Researcher: The target is an RNA polymerase sigma-70 region 2 domain-containing protein from Segetibacter aerophilus.

Target sequence: MTKSKIMRSSVEEDLLKVLLNNPSDGITELYDVYASVIYGSILKTVNDTDKASDILLEVFKEFIARVKAAQIGEETIFFCLYKIAQRIK

Starting nanobody, numbered sequentially along the chain: QVQLVESGGGLVRPGGSLRLSCAASGSTSRIFAMGWYRQAPGKQRELVARIFKLGSTVYADSVKGRFTISRDNAKNAVYLQMNSLKPEDTAVYYCNAFFVIGGPGEYWGQGTQVTVSS

The predicted pose of the binder on its target:
Amino acid sequence: MTKSKIMRSSVEEDLLKVLLNNPSDGITELYDVYASVIYGSILKTVNDTDKASDILLEVFKEFIARVKAAQIGEETIFFCLYKIAQRIK
Amino acid sequence: QVQLVESGGGLVRPGGSLRLSCAASGSTSRIFAMGWYRQAPGKQRELVARIFKLGSTVYADSVKGRFTISRDNAKNAVYLQMNSLKPEDTAVYYCNAFFVIGGPGEYWGQGTQVTVSS
């Protein structure tokens, strides 16, 4: 038996559809769910609240650009955001 | 734990209207999306409508313009206003709730029958 992949759920796919169809609403919903956990991850690495806030903004901007370009793969939204955060710092 | 209780199903003629309600009770603070699915006999269950915590919605193409989902966040309840009902809308309608990261994922109601017939 092959190992199960960590794949986006149908709810996460619907959130991405909201983002594409109504970006303002989609960004707000996305931020409400994910911003604090991603910020905490960034802060652990950079230990500077202003820098962590700037990186967080860049992470979401990059993620949204990738969604619009159909370039985010099949992983969960959390994992996609986490990977972007690891690359930007 | 969360319990979902649906109501409002029934028999209506084509062109009629129904309003479905779903109330969530229990540990509801982590619910970030609720919605309605339906399953007709011999068919796969399909999404009808979903509403996110902050009010964003998604609809199946077959119901756009006829159905409206809404949410009362204070009560953790969702409603589905179904207008211009067609025989193909006949199904068992299930309420569903999704939780944020770290929860059990989702909960389902018991279903309520909607029958659209002459």

Modeller: All structures and binding effects here are computed, not measured.

Researcher: Is F52K+F98L+I101Y in the nanobody a favourable change for binding?

Modeller: No, it is predicted to be very unfavourable. In the parent, Phe52 of CDR2 lies against target Val11, Asp14, Leu15, Val18 and Glu29. In CDR3, Phe98 touches target Val11, and Ile101 meets target Tyr34 and Phe78. The variant has no reliable placement on the target. A charged lysine may suit the partly greasy site at 52 poorly, though any of the edits could be responsible.

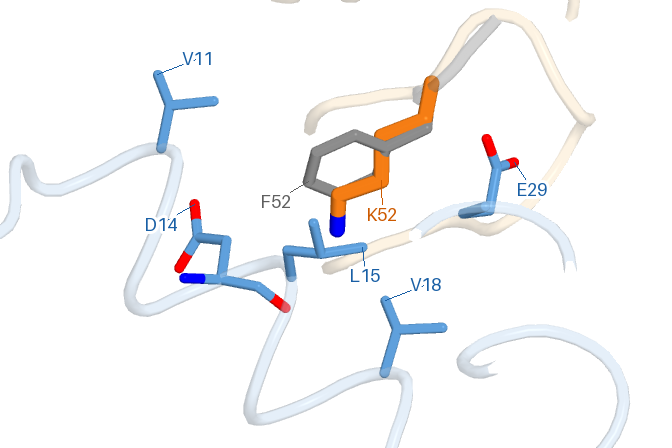
F52K laid onto the parent's pose, with the old side chain gray, the new one orange, and target Val11, Asp14, Leu15, Val18 and Glu29 blue. Only one of the repeated predictions is pictured each time, with dashes for its possible hydrogen bonds; the discussion ignores those that don't recur across predictions.

Researcher: Would F52V alone help or hurt?

Modeller: It is predicted to hurt badly, and no convincing complex emerges. Valine is still hydrophobic, but is probably too short to span the target's Val11, Leu15 and Val18 as the ring does.

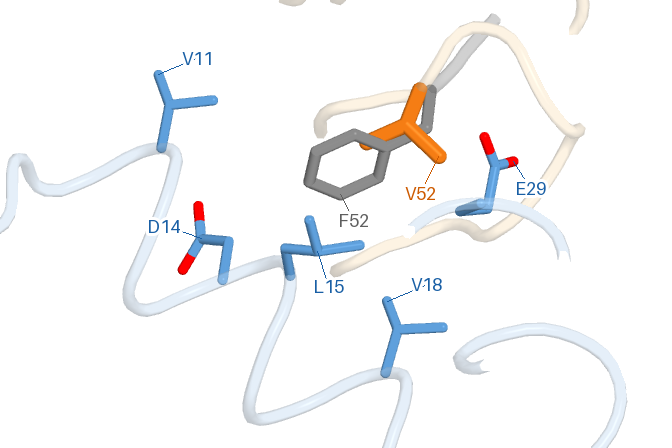
F52V laid onto the parent's pose, beside target Val11, Leu15 and Val18.

Researcher: Is R50F+L54R+S56D a gain or a loss?

Modeller: Seemingly a large loss, with no dependable pose predicted. The parent's Arg50 forms a salt bridge with target Asp14, Leu54 rests on target Thr28, Glu29 and Asp32, and Ser56 hydrogen-bonds to Glu29. Phenylalanine cannot make that bridge, and aspartate at 56 would face a like charge. Either could contribute.

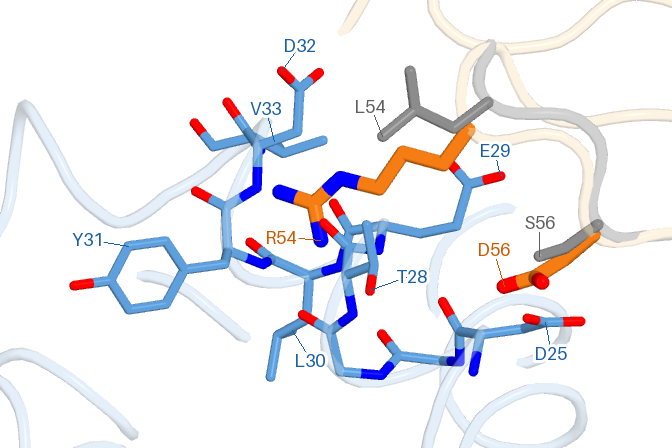
L54R and S56D laid onto the parent's pose, near target Asp25, Thr28, Glu29 and Asp32.

Researcher: Is it true that F52W+K53N+L54N would leave binding unaffected?

Modeller: No, predicted binding drops sharply, and the placement becomes uncertain. Neutral asparagine cannot replace the salt bridge from binder Lys53 to target Asp32. The variant also enlarges the ring at 52 and makes 54 polar, so the causes cannot be separated.

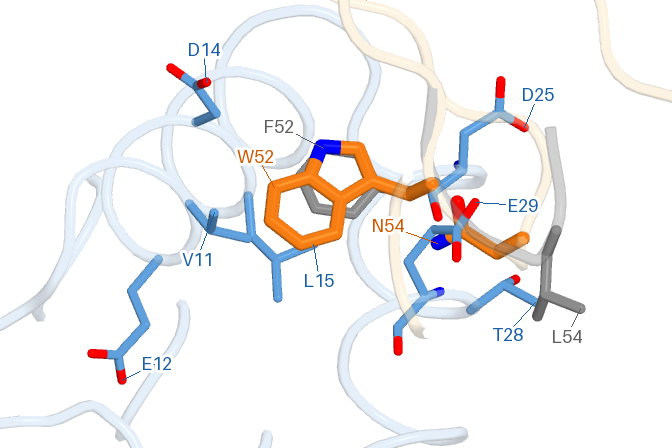
F52W and L54N laid onto the parent's pose, near target Val11, Leu15, Thr28 and Glu29.

Researcher: Is S56D+F98S+I101H favourable?

Modeller: No, it is computed to be strongly unfavourable, with no trustworthy pose. Aspartate again replaces the serine beside target Glu29, while the CDR3 groups touching target Val11, Tyr34 and Phe78 become more polar. Charge repulsion and weaker packing are both plausible.

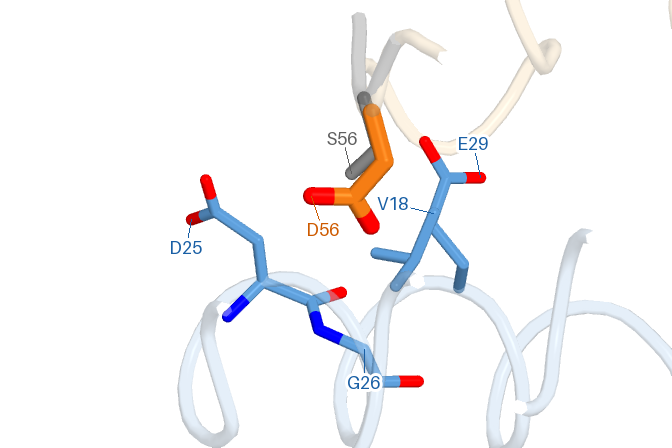
S56D laid onto the parent's pose, near target Val18, Asp25 and Glu29.

Researcher: Does K53R+S56T+F98L help or hurt?

Modeller: It hurts in the prediction, and the pose is unreliable. The edits are conservative: 53 stays positive for target Asp32, 56 keeps a hydroxyl for Glu29, and 98 stays hydrophobic for Val11. The contacts do not explain the decline.

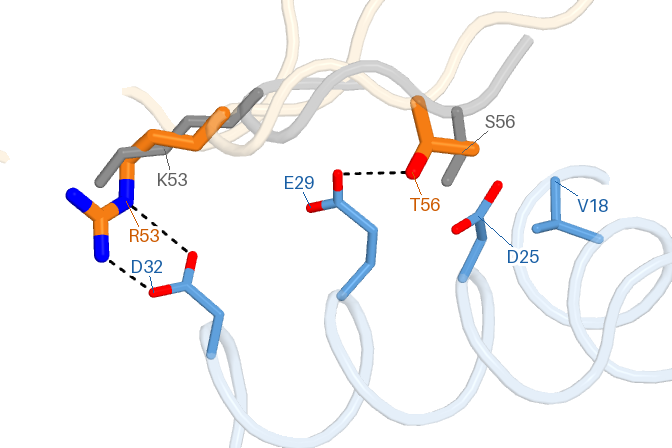
S56T and K53R, with target Val18, Asp25, Glu29 and Asp32.

Researcher: Would you call K53M+L54S+S56A a gain or a loss?

Modeller: A heavy predicted loss, without a credible pose. It removes the charge that pairs with target Asp32, the bulk that covers Thr28 and the hydroxyl that bonds to Glu29. Together, that may leave CDR2 too little grip. The starting design remains the parent.

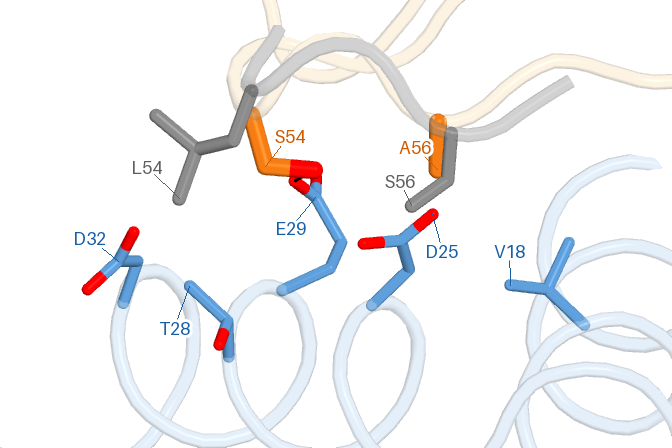
L54S and S56A, with target Val18, Asp25, Thr28, Glu29 and Asp32.

Researcher: Does G102P leave binding unchanged?

Modeller: No, predicted binding rises greatly, and this becomes the parent. Neither glycine nor proline at this CDR3 position has a lasting contact with the target. Elsewhere, binder Phe98 gains contact with target Ser9, and binder Arg50 loses its packing against target Asp14. Proline restricts the backbone, so it may hold the loop in a useful shape, but that is an inference.

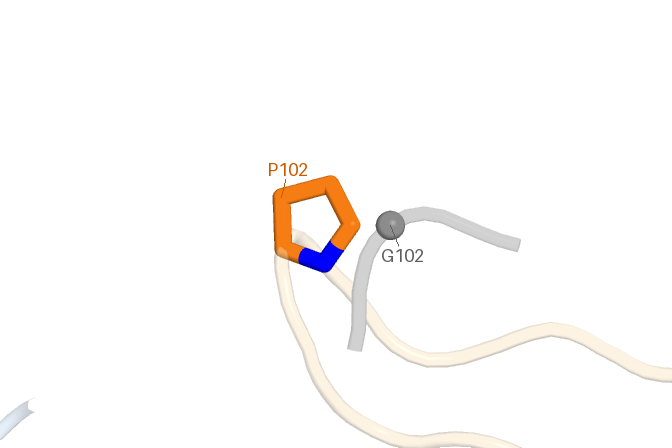
G102P, with no target residue close enough to be drawn.

Researcher: Is F32L+L54M+S56V a favourable change?

Modeller: No, the prediction is much worse. In CDR1, Leu32 keeps target Val33 but trades Val11 for Leu15. Binder Met54 preserves the leucine's contacts. Val56 reaches target Asp25 and keeps the backbone hydrogen bond to Glu29, but lacks the hydroxyl's bond. Binder Phe52 also loses target Val18. These small losses may add up.

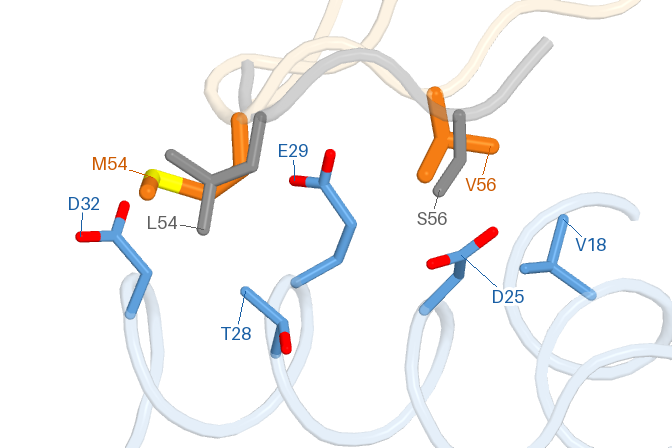
L54M and S56V, with target Val18, Asp25, Thr28, Glu29 and Asp32.

Researcher: Would K53L+L54F+T57N help or hurt?

Modeller: It is expected to hurt severely, and no firm pose is found. The bridge to target Asp32 can no longer form, a rigid ring replaces the leucine against Thr28 and Glu29, and binder Thr57, which only grazes target Val18, is changed too. No single cause stands out.

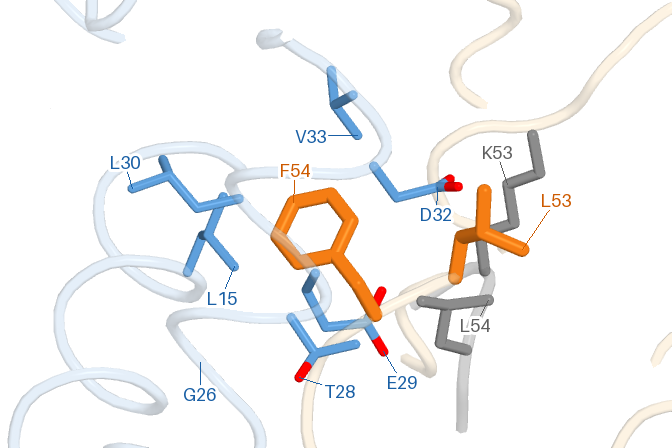
L54F and K53L laid onto the parent's pose, near target Thr28, Glu29, Asp32 and Val33.

Researcher: Is F32K+K53R+P104N a gain or a loss?

Modeller: A clear predicted gain, and all these edits are carried forward. Binder Lys32 gives up target Val11, keeps Val33 and hydrogen-bonds to the backbone of Asp32. Binder Arg53 retains the salt bridge to Asp32. Asn104 brushes target Met7, Ser9 and Glu12, where proline had no stable contact.

The binder's framework Tyr37 and its Arg50 now hydrogen-bond to target Ser10, and Arg50 packs against Asp14 again, although binder Phe98 leaves target Ser9. The added polar contacts may explain the gain, which belongs to the set as a whole.

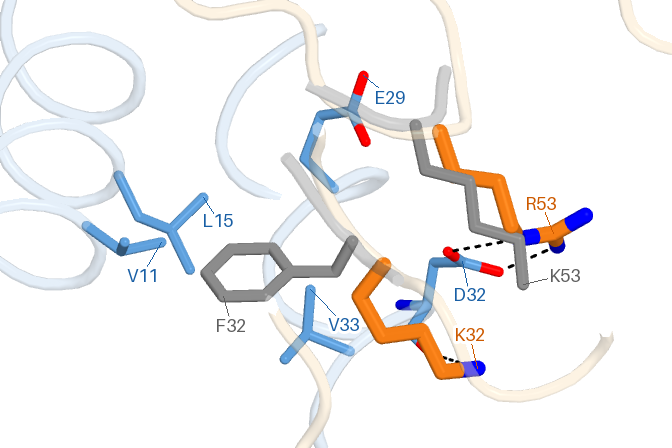
F32K and K53R, with target Val11, Leu15, Glu29, Asp32 and Val33.

Researcher: Is binding unaffected by G55R+S56E+G103N?

Modeller: No, it is predicted to drop. Positions 55 and 56 keep their backbone hydrogen bonds to target Glu29, but Glu56 loses the serine's side-chain bond and brings a negative charge close to target Asp25. Binder Asn103 loses glycine's faint touch on target Ile6. Repulsion is a plausible contributor.

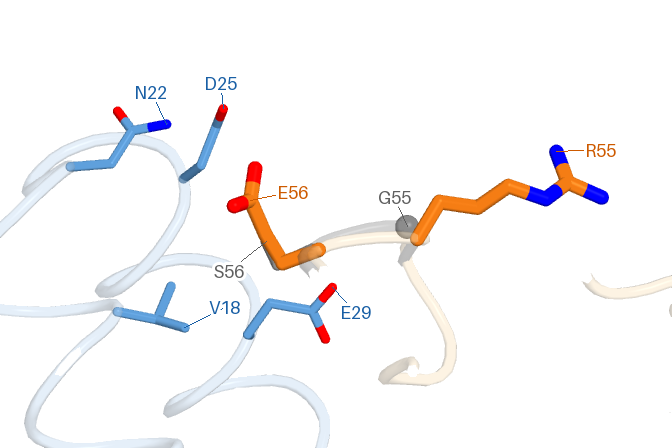
S56E and G55R, with target Val18, Asn22, Asp25 and Glu29.

Researcher: Is F52M+L54S+G103E favourable?

Modeller: No, it is modelled as highly unfavourable, and the nanobody shifts. Of the ring's target contacts, Met52 keeps only Glu29. Ser54 swaps leucine's packing and backbone bond for a hydrogen bond to target Asp32, while Glu103 just skims target Lys3 and Ile6.

Binder Tyr37 moves to target Asp14, and Arg50 bridges to target Glu29. Their bonds to Ser10 vanish, as does the bond from binder Lys32 to target Asp32. The new polar pairs apparently cannot make up for what is lost.

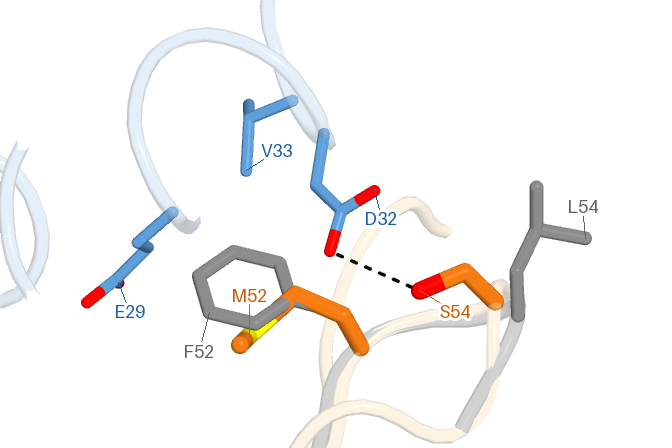
F52M and L54S, with the old binder laid onto the new pose near target Glu29, Asp32 and Val33.

Researcher: Does L54R+V100P+I101G help or hurt?

Modeller: It is predicted to help, and this is the new parent. Binder Arg54 keeps leucine's contacts with target Thr28, Glu29 and Asp32, including the backbone bond. Its charge may suit that acidic patch, though no salt bridge appears. Pro100 extends valine's contact with target Tyr34 to Val33 and Val37. Ile101 no longer has a steady contact in the previous parent, and its glycine replacement lightly touches target Phe78. Broader CDR3 packing could be the reason, but no edit is isolated.

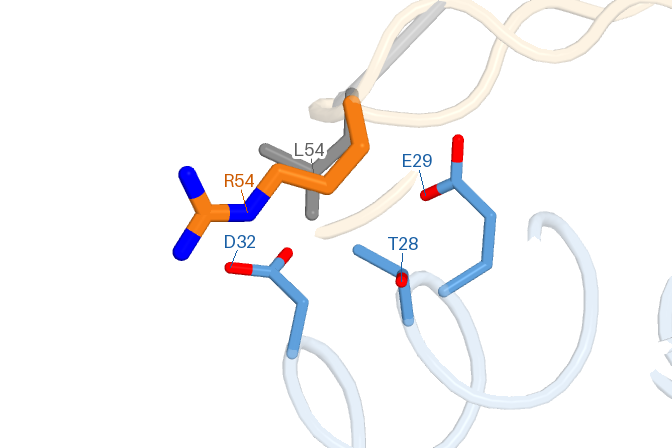
L54R, with target Thr28, Glu29 and Asp32.

Researcher: Is R53P a gain or a loss?

Modeller: Seemingly neither, as predicted binding is about level, so Arg53 stays. Proline loses the salt bridge but still rests against target Asp32 and adds Val33, while binder Phe52 regains target Val18. The bridge looks dispensable in this parent, perhaps because packing compensates.

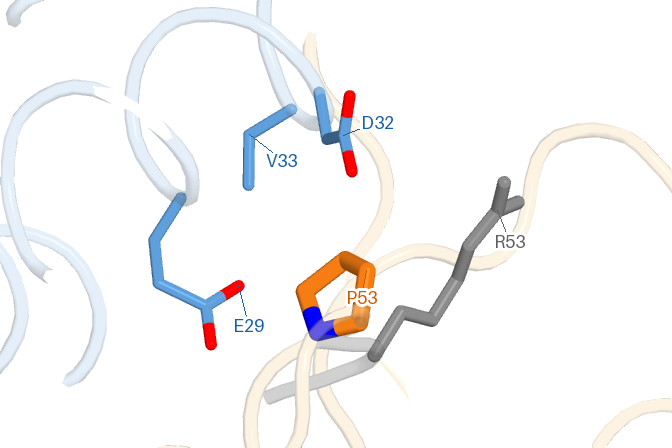
R53P, with target Glu29, Asp32 and Val33.

Researcher: Would F52Y+G101V+E106I leave binding as it is?

Modeller: No, computed binding falls steeply, with no reliable pose. Tyrosine adds a hydroxyl to the ring that sits on target Val11 and Leu15. Valine adds bulk near target Phe78, and binder Glu106, barely in reach of target Ser9 and Val11, becomes hydrophobic. Every replacement of Phe52 so far fares badly, which makes it a suspect, though the CDR3 edits could matter too.

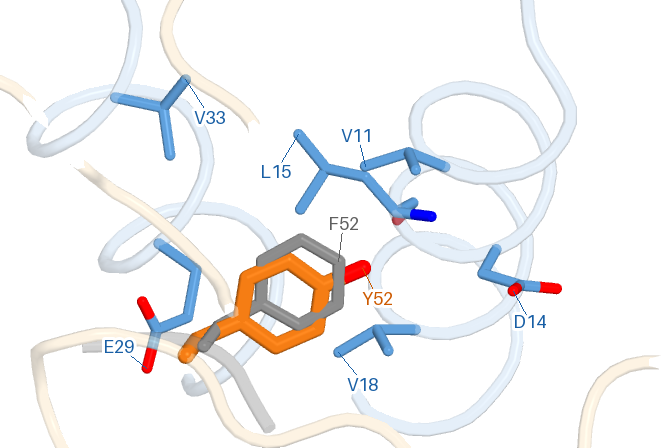
F52Y, with target Val11, Asp14, Leu15, Val18, Glu29 and Val33.

Researcher: Is A33V+R54L+S56A favourable?

Modeller: It is predicted to be neutral, and the parent stays. Binder Val33 sits more fully against target Val11 than alanine does, while Phe52 loses that contact. Leu54 matches arginine's contacts. Ala56 keeps the backbone bond to target Glu29 but loses the side-chain bond and the contact with Val18. So the serine hydroxyl is not essential in this combination.

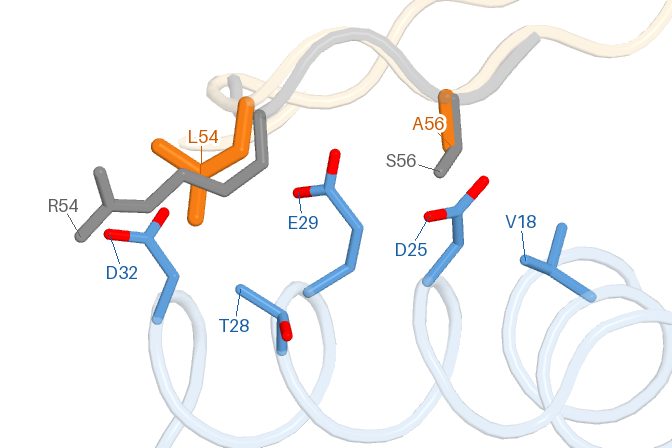
R54L and S56A, with target Val18, Asp25, Thr28, Glu29 and Asp32.

Researcher: Would R54K+S56F+P102S help or hurt?

Modeller: It hurts greatly in the prediction. Lys54 retains arginine's contacts, and Ser102 touches target Phe78, as Pro102 now does in the parent. Phe56 still meets target Val18 and Glu29 but lacks the hydroxyl bond, and binder Arg50 loses its packing on target Asp14. Bulk at 56 or a looser CDR3 might contribute, but the contacts hardly account for so large a drop.

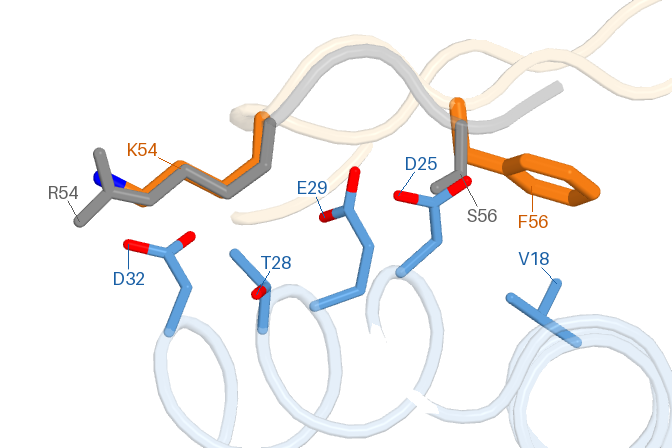
R54K and S56F, with target Val18, Asp25, Thr28, Glu29 and Asp32.

Researcher: Is R54L+F98A+P102D a gain or a loss?

Modeller: The prediction is a wash, so it is not kept. Leu54 again preserves the contacts, Ala98 still touches target Val11, and Asp102 adds target Val37 to Phe78. Binder Lys32 gains a salt bridge to target Asp32, Phe52 regains target Val18, and Pro100 exchanges target Tyr34 for Val11. Binder Arg53 loses its packing on Asp32. These changes may offset each other, and here neither the ring at 98 nor the proline at 102 is indispensable.

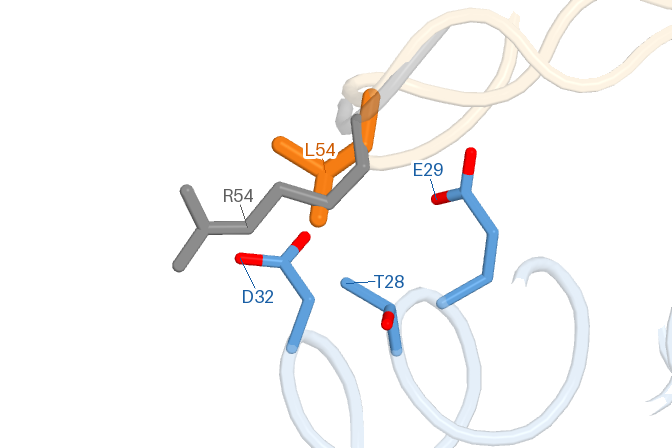
R54L, with target Thr28, Glu29 and Asp32.

Researcher: Which design is best overall?

Modeller: The one carrying F32K+K53R+L54R+V100P+I101G+G102P+P104N. It is predicted to bind far better than the start, with a confidently modelled interface.

Final sequence: QVQLVESGGGLVRPGGSLRLSCAASGSTSRIKAMGWYRQAPGKQRELVARIFRRGSTVYADSVKGRFTISRDNAKNAVYLQMNSLKPEDTAVYYCNAFFPGPGNGEYWGQGTQVTVSS

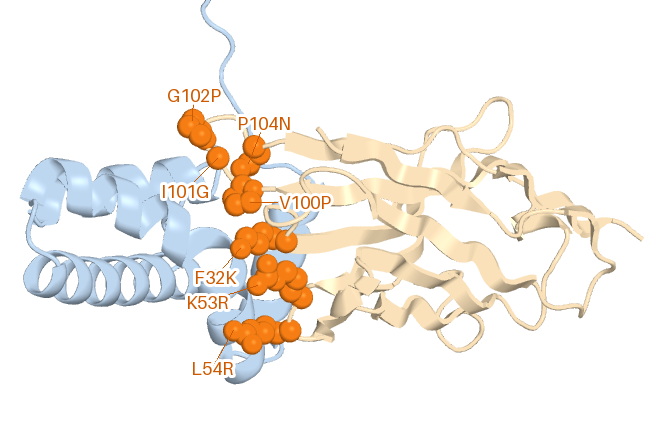
The final complex, with the target pale blue, the binder pale orange and the side chains that differ from the start as orange spheres.

Researcher: What does this target want from a binder?

Modeller: The predictions favour a CDR2 built around Phe52, lying on target Val11, Asp14, Leu15 and Glu29. Beside it, binder Arg50 bridges to target Asp14 and joins Tyr37 in bonding to Ser10, while Val58 also touches Asp14. The backbone of binder residues 54 to 56 holds target Glu29. Arginine or leucine suits 54, and a small serine suits 56, with alanine tolerated in one combination. Near target Asp32 and Val33, the predictions favour lysine at binder position 32 and arginine or proline at 53.

In CDR3 they favour Pro100 against target Val33, Tyr34 and Val37, followed by Gly101 and Pro102 near target Phe78. Binder Phe98 touches target Val11, and Asn104 hydrogen-bonds to Glu12 in the final model. Only Pro102 shows a predicted benefit as a lone edit.

They argue against replacing Phe52, putting acidic or bulky residues at 56 near target Asp25 and Glu29, and using short polar residues at 54. Apart from F52V, those warnings rest on combined edits.